The target is a YdhG-like domain-containing protein. The site addressed here is formed mainly by loops and neighbouring strands, and the binder is a helical minibinder of 91 residues. Every structure and every effect on binding described below is a computational prediction, not a measurement.

Target sequence: MVGKLDSLTFAKKINMRKENFFQPTTSMPTTVDEYLATLPGDVRDALEKLRRTIKSIVPGAEERIAYRIPIFRLERDLVGFSAQRNPQKRLCSFYTMSPPLVKAMKKDLQNYRVSGATIHFIPEKPLPAALVKKIVRARVKELSVKARKYKS

Starting binder sequence: MSDEELLKKVLTEEEFEEFKRLMNGSEKDKAKAIKLLIKAVREKNLILGIGIHAFDLIMELVFEQASPSMEEVKELSKELEKWLKAKKKQQ

Predicted complex (target, then binder):
């Protein structure tokens, strides 16, 4: 039996003024806008800023929901982002999907919380636009080198 | 729900101890830990909420390690989508 936790009942236990972010276990947003709409306002705004910065570097990339999260794709998955599953942490994740890239950028990332190929931040301390752009450009280069390597 | 509580709902006690040991090991060991969790999600009859949270944890670990390969994860993601649609129809 699927345990139905009424979102209103759950919200009453943790404060009615909070968004109902504990319910999304049955939710499948199909667009990035729908995904962002499920998030608390400050987390949503922080991730929207990240989204816009990524779009500025790769306007031709397909933006979609894959793996239940927002993903940017140029022939292959490029980068992604999400809110952390525990909403009380108000933690955002930027997925570079490239451990070698993060390793090569260790100096640039030394003051940021990094878990392997994933960079974490909170809404009050967003990733600088310049850092995000550098990462996205490096990922584009990685994917283009791989594509050229396999074409020949 | 904490990641530990989630893992205990998905894994047997023996599997959970092995998962913890592997996650504290080499990159190769961490890949084995993630595969252990993937196998559990595929093979066990998890209730909807637990299955979704387990998938989300798997994806977090995969993105951190880039292991196992994204091709394996794409297959798991498709299986999860089918599973979710089937569970929603049962409501």

In the starting complex, binder helix 4 runs across the site, touching target Thr25, Thr26, Tyr67, Arg68, Arg85, Tyr95 and Met97, among others. Helix 5 lies against target Tyr67 and Met28, and Asp3 of helix 1 forms a salt bridge with target Arg85. Each design is compared with the working design, the best one up to that point. All substitutions are in the binder.

## Design 1: the turn between helices 4 and 5

The first design combines Gln65→Asn + Ala66→Ser + Met70→Tyr. Gln65, at the end of helix 4, grazes target Pro99, and Ala66 in the following loop rests against it. Met70 in helix 5 packs against target Tyr67. The variant's predicted affinity for the target decreases.

Tyr70 hydrogen-bonds to target Asp77 and touches Met97, while Asn65 and Ser66 make only marginal contact. The binder shifts, gaining contacts with target Thr118 and His120 but losing the backbone hydrogen bond between its Glu64 and target Ala117. The new contacts may not make up for the lost packing, although no single substitution can be blamed. The starting binder remains the working design.

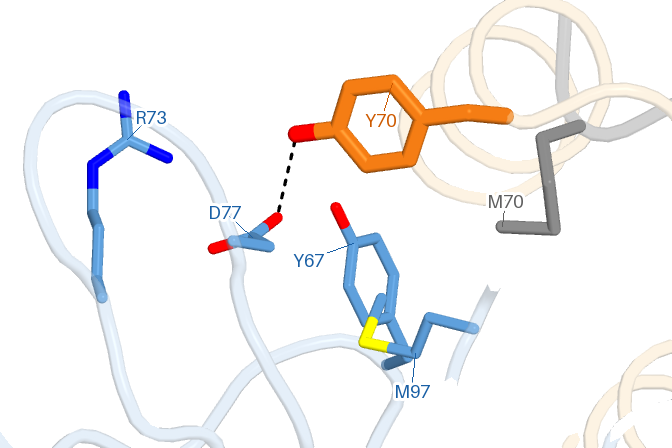
Met70→Tyr near target Tyr67, Asp77 and Met97, with the old binder overlaid on the new pose, the old side chain in gray, the new one in orange and target residues in blue. Here and below, any dashes link polar atoms that lie close in one sampled model; the discussion ignores those that don't recur across predictions.

## Design 2: positions 51 and 59

Gly51→Ala + Met59→Arg alters helix 4, where Gly51 has no stable target contact and Met59 packs against target Tyr67. With this pair in the binder, predicted affinity rises.

The binder adopts a different pose. Arg59 hydrogen-bonds to the backbone of target Tyr67 and packs against Tyr67 and Ile69, while Ala51 just reaches target Ile14. Arginine's long chain can pack much as methionine does while its tip donates a hydrogen bond, which may outweigh repulsion from nearby target Arg68. Alanine may also steady the helix, so the credit cannot be divided. Both substitutions enter the working design.

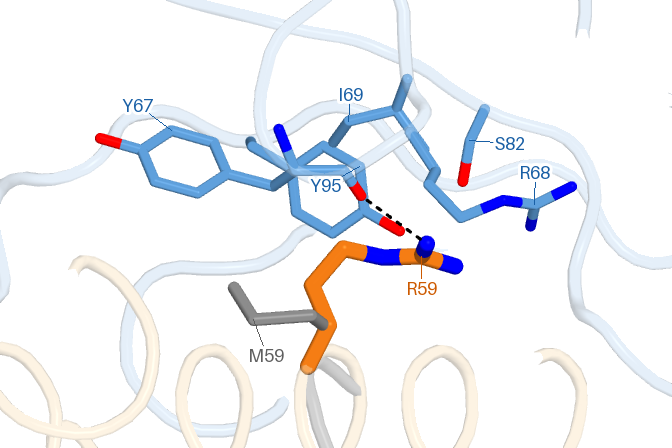
Met59→Arg among target Tyr67, Arg68 and Ile69, with the old binder overlaid on the new pose.

## Design 3: positions 46, 48 and 79

The substitutions are Leu46→Ser + Leu48→Asn + Glu79→Arg. Leu46, in the loop before helix 4, brushes target Ile14. Leu48 in helix 4 packs against target Ile14 and Phe21, and Glu79 in helix 5 against target Ser7 and Phe10. This variant is predicted to bind the target less well.

None of the new residues holds a contact. As the pose shifts, binder Met1 and Leu6 leave target Arg85 and Asp3 loses a salt bridge to target Lys89, though Glu60 gains one to Arg85. Replacing leucines with small polar residues plausibly gives up useful hydrophobic contact, but the charge reversal at 79 may also contribute. The working design is unchanged.

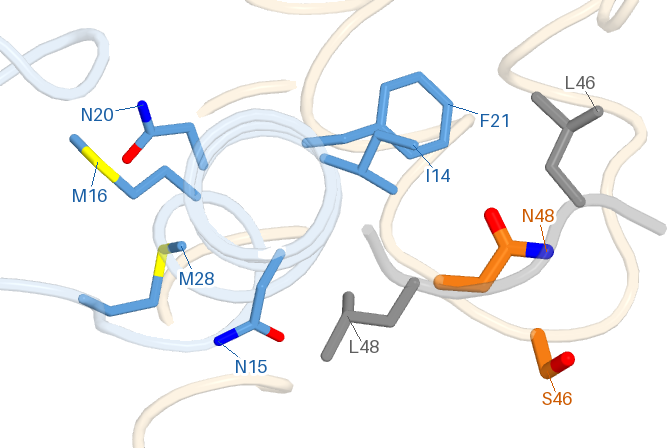
Leu48→Asn and Leu46→Ser, with target Ile14, Met16 and Phe21.

## Design 4: the loop before helix 4

In Lys44→Gly + Leu46→Lys, both original residues sit at the rim, Lys44 lightly touching target Lys13 and Leu46 target Ile14. The variant's computed performance against the target is worse than that of the working design.

Neither replacement contacts the target, and the binder's N-terminal region loses the same contacts as in design 3. The small local losses hardly explain the result, though a change in the loop's shape or flexibility might. The pair is dropped.

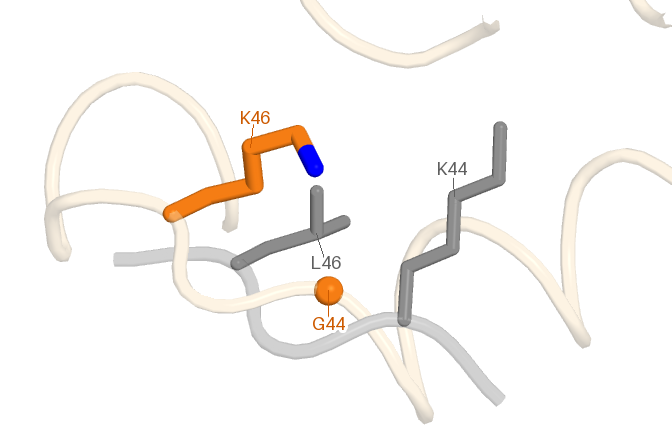
Leu46→Lys and Lys44→Gly, with no target residue near enough to be drawn.

## Design 5: position 52

Ile52 in helix 4 packs against target Thr26, Met28 and Arg68. Ile52→Tyr weakens predicted binding.

Tyr52 still touches Met28 and Arg68 but no longer Thr26, and in the shifted pose binder Glu64 parts from target His120. A compact branched side chain appears to fit here better than a long aromatic one, and Ile52 is retained.

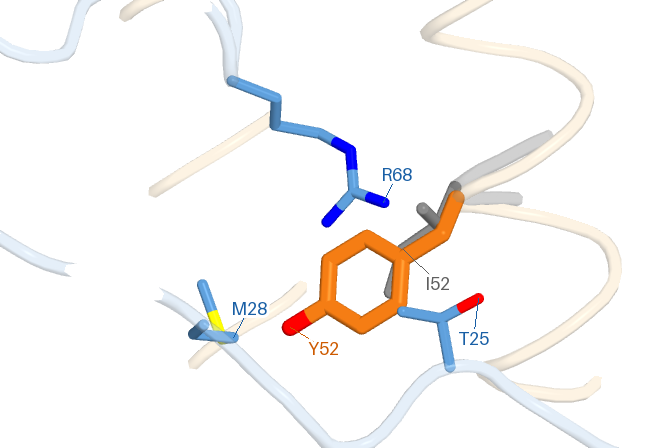
Ile52→Tyr beside target Thr25, Met28 and Arg68, with the old binder overlaid on the new pose.

## Design 6: the N-terminus and position 79

This design carries Met1→Ser + Asp3→Glu + Glu79→Gln. Met1 makes a backbone hydrogen bond to target Arg85, Asp3 forms salt bridges with target Arg85 and Lys89, and Glu79 lies against target Ser7 and Phe10. The variant's predicted affinity decreases sharply.

Glu3 keeps only the bridge to Arg85, and Ser1 and Gln79 have no lasting contact. The pose shifts, and binder Leu6, His53 and Glu60 all lose interactions with Arg85. A general loosening around this arginine is a likely cause, although it cannot be traced to one substitution. None is kept.

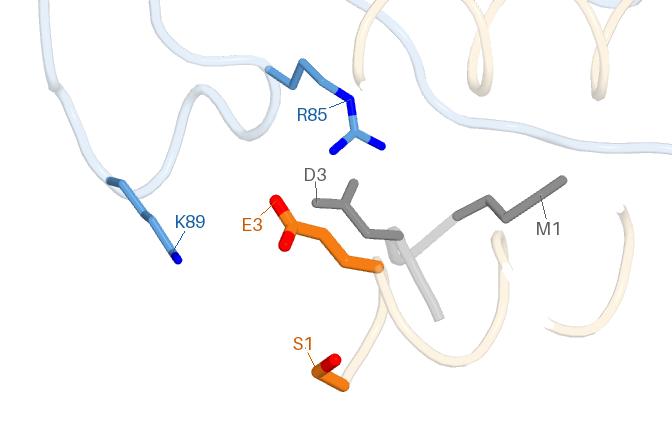
Asp3→Glu and Met1→Ser, with target Arg85 and Lys89.

## Design 7: positions 43, 60 and 74

Glu43→Leu + Glu60→Tyr + Lys74→Asn spans helices 3, 4 and 5. Glu43 grazes target Lys13, Glu60 packs against target Gln84 and Arg85 and hydrogen-bonds to the Arg85 backbone, and Lys74 rests on target Tyr67. When these substitutions are made, predicted affinity falls steeply.

The variant cannot be placed on the target with confidence, so its contacts are unknown. Glu60 had the most extensive interactions, making its replacement a reasonable suspect, but this design does not isolate it. The working design stands.

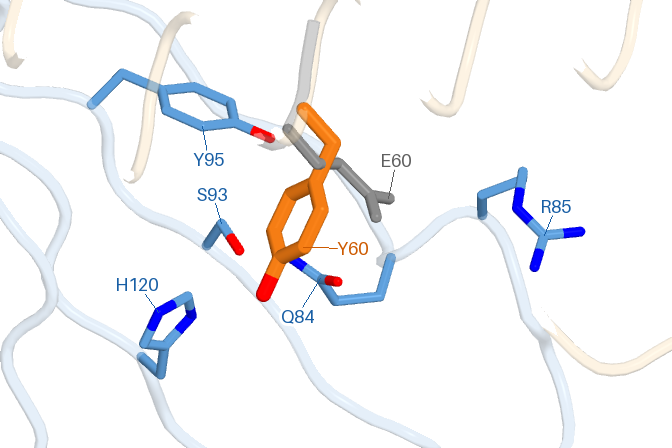
Glu60→Tyr near target Gln84, Arg85 and Tyr95, with the variant overlaid on the earlier design's pose.

## Design 8: positions 48 and 87

Leu48→Asp + Lys87→Ile replaces the leucine that packs against target Ile14 and Phe21, along with a helix 5 lysine that has no stable target contact. The variant is expected to bind the target less well.

Neither Asp48 nor Ile87 engages the target, and the N-terminal losses of designs 3 and 4 recur. A carboxylate is a poor partner for a hydrophobic patch, which may account for the decline, though an indirect effect of Ile87 is possible. Neither substitution is carried forward.

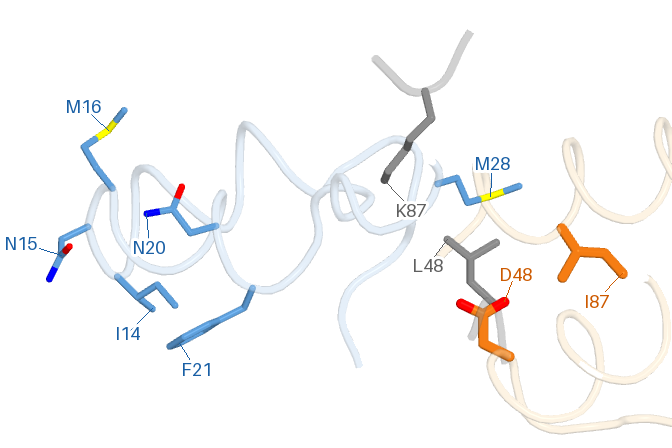
Leu48→Asp and Lys87→Ile, with target Ile14, Met16 and Phe21.

## Design 9: the start of helix 4

The substitutions are Leu48→Ile + Gly49→Glu + His53→Asp. Leu48 lies against target Ile14 and Phe21, Gly49 skims target Asn20 and Thr26, and His53 hydrogen-bonds to target Thr25 and Arg85. In the prediction, this variant outperforms the working design.

Asp53 forms a salt bridge with Arg85, Glu49 packs against Thr26, and Ile48 only brushes Thr26. The pose shifts so that binder Ser2 hydrogen-bonds to Arg85, and Lys78 and Glu81 replace Met70 and Lys74 on target Tyr67. An added negative charge beside Arg85 is a plausible source of the gain, though it is not tested alone. The packing on Ile14 and Phe21 is evidently dispensable in this combination. All three substitutions join the working design.

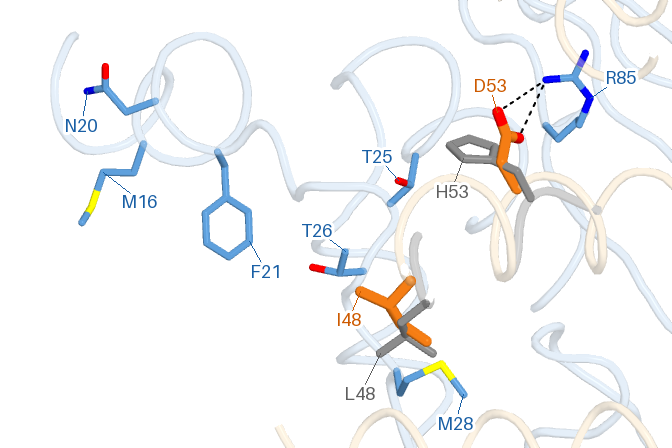
His53→Asp and Leu48→Ile, with target Phe21, Thr25, Thr26 and Arg85.

## Design 10: positions 4 and 75

Glu4 in helix 1 and Glu75 in helix 5 have no persistent contact with the target. Glu4→Ile + Glu75→Asp weakens modelled binding.

The new residues also stay clear of the target. The pose nonetheless shifts, with binder Lys78 and Glu81 leaving target Tyr67 and Met70 returning to it. Direct contacts at the substituted positions do not explain the outcome, and both glutamates stay.

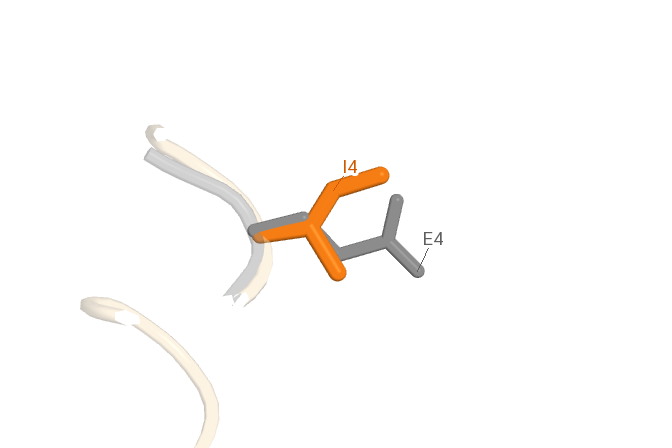
Glu4→Ile, with the old binder overlaid on the new pose and no target residue near enough to be drawn.

## Design 11: position 56

Asp56→Thr replaces a helix 4 residue that forms a salt bridge with target Arg68 and packs against target Arg85. The variant's computed affinity decreases.

Thr56 still touches Arg85 but, being neutral, cannot form the salt bridge. Binder Phe63 also loses target Met97, and the helix 5 contacts on target Tyr67 rearrange. A position between two target arginines appears to favor a negative charge, so Asp56 is kept.

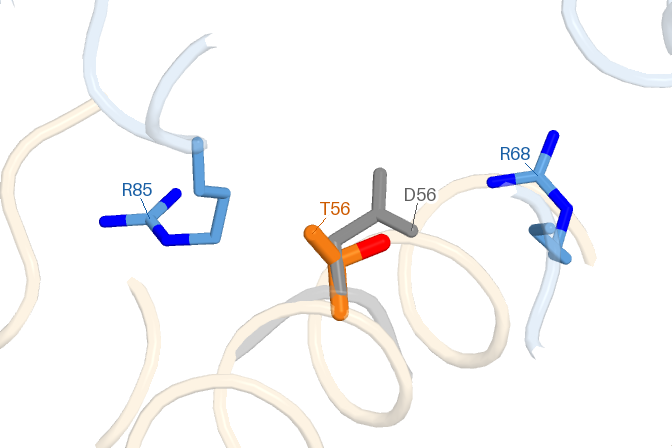
Asp56→Thr with target Arg68 and Arg85.

## Design 12: lysine at position 60

Glu60→Lys reverses the charge of the residue that lies against target Gln84 and Arg85 and hydrogen-bonds to the Arg85 backbone. With lysine in the binder, predicted affinity falls by a wide margin.

Lys60 makes no stable contact, the pose shifts, and binder Met1, Ser2 and Asp3 all lose their bonds to Arg85. Lysine cannot accept a hydrogen bond as glutamate does, and it is probably also repelled by the arginine. Glu60 remains in the working design.

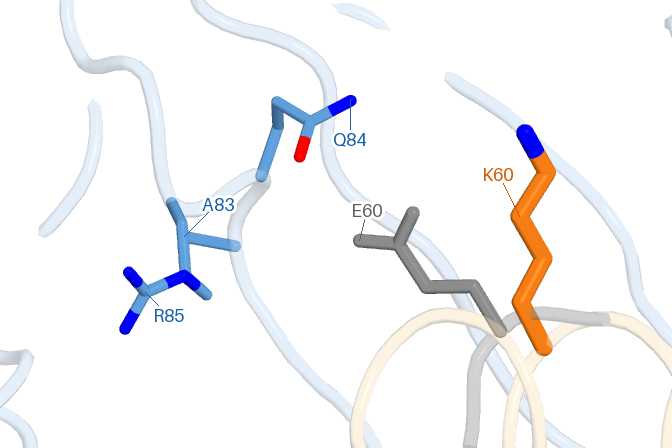
Glu60→Lys beside target Ala83, Gln84 and Arg85.

## Design 13: histidine at position 60

Glu60→His puts a largely neutral ring in place of the same contacts with target Gln84 and Arg85. This variant is predicted to bind the target far less well.

His60 touches Arg85 but loses Gln84 and the backbone hydrogen bond. The pose shifts, and binder Met1, Ser2 and Leu6 disengage from Arg85. Repulsion alone therefore seems insufficient to explain the lysine result. The behavior of lysine, histidine and, less directly, tyrosine suggests that the glutamate carboxylate itself matters, and it is again retained.

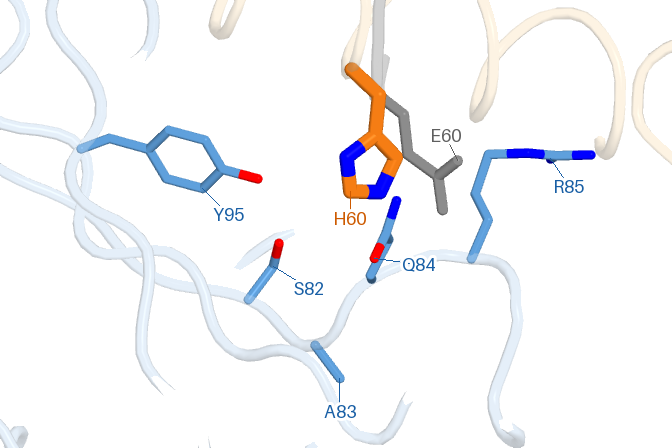
Glu60→His among target Gln84, Arg85 and Tyr95.

## Design 14: position 77

Ser77→Ala changes a helix 5 residue that makes only glancing contact with target Tyr67. The variant's modelled performance against the target is better than that of the working design.

Ala77 packs against Tyr67. Binder Ala66 gains contact with target Met97, and Glu64 moves its backbone hydrogen bond from target Gly116 to Ala117, while Phe63 loses one to target Thr118. A methyl group probably suits the tyrosine better than a hydroxyl does, and alanine also favors helix formation. The substitution enters the working design.

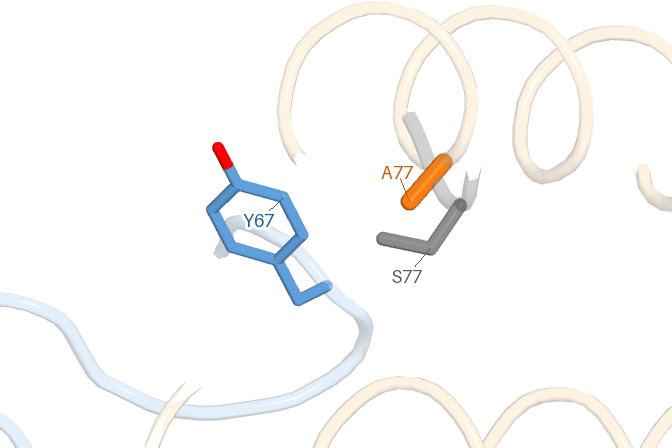
Ser77→Ala next to target Tyr67.

## Design 15: position 59

Arg59 in helix 4 hydrogen-bonds to the backbone of target Tyr67 and packs against Tyr67 and Ile69, close to the like charge of target Arg68. Arg59→Phe greatly weakens predicted binding.

Phe59 packs against Tyr67 and Arg68 but gives up Ile69 and the hydrogen bond. The pose shifts, taking binder Met1, Ser2 and Leu6 away from target Arg85. Neither phenylalanine nor the original methionine has a side chain that donates a hydrogen bond, which suggests that this bond is worth more than relief from repulsion. Arg59 stays.

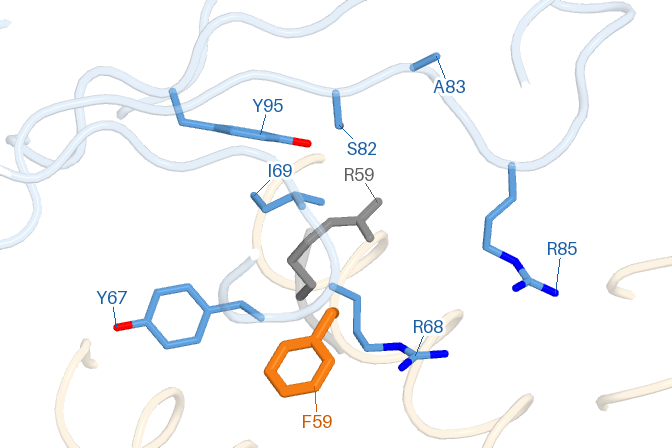
Arg59→Phe among target Tyr67, Arg68 and Ile69.

## Final design and requirements of the site

The best binder overall is design 14, carrying Leu48→Ile + Gly49→Glu + Gly51→Ala + His53→Asp + Met59→Arg + Ser77→Ala. It is predicted to bind far better than the starting binder, with a confidently modelled interface.

Final binder sequence: MSDEELLKKVLTEEEFEEFKRLMNGSEKDKAKAIKLLIKAVREKNLIIEIAIDAFDLIRELVFEQASPSMEEVKELAKELEKWLKAKKKQQ

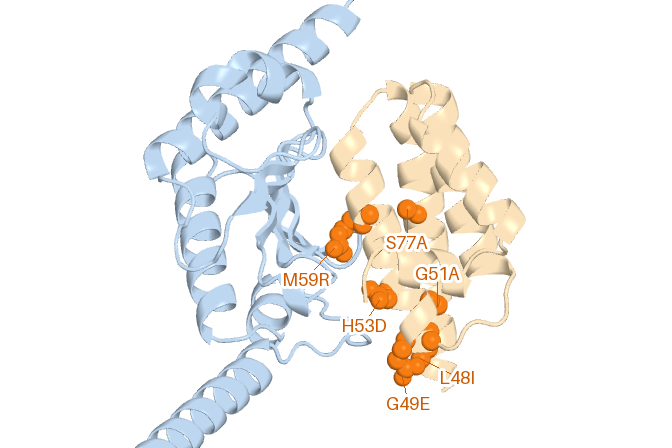
The final complex, with the target in pale blue, the binder in pale orange and the side chains that differ from the start as orange spheres.

The predictions favor a binder whose helix 4 presents acidic side chains to target Arg68 and Arg85. The evidence is strongest for Glu60, which hydrogen-bonds to target Gln84 and the Arg85 backbone, and for Asp56, which pairs with Arg68. Asp53 adds a salt bridge to Arg85, though it was introduced only in combination. Binder Met1, Ser2, Asp3 and Leu6 also gather around Arg85, and many of the poorer designs loosen these contacts.

Target Tyr67 is the other focus. The predictions favor arginine at binder position 59, able both to pack and to hydrogen-bond to the target backbone, and a small nonpolar alanine at 77. A compact isoleucine suits position 52, beside target Thr26 and Met28. Binder Phe55 and Phe63 pack against Tyr67 in both the starting and final complexes, although neither was varied.

The substitutions to avoid on this evidence are lysine or histidine at 60, a neutral threonine at 56, and aromatic rings at 52 or 59. Even positions with little or no target contact call for care, since changing them can shift the pose and lower predicted affinity.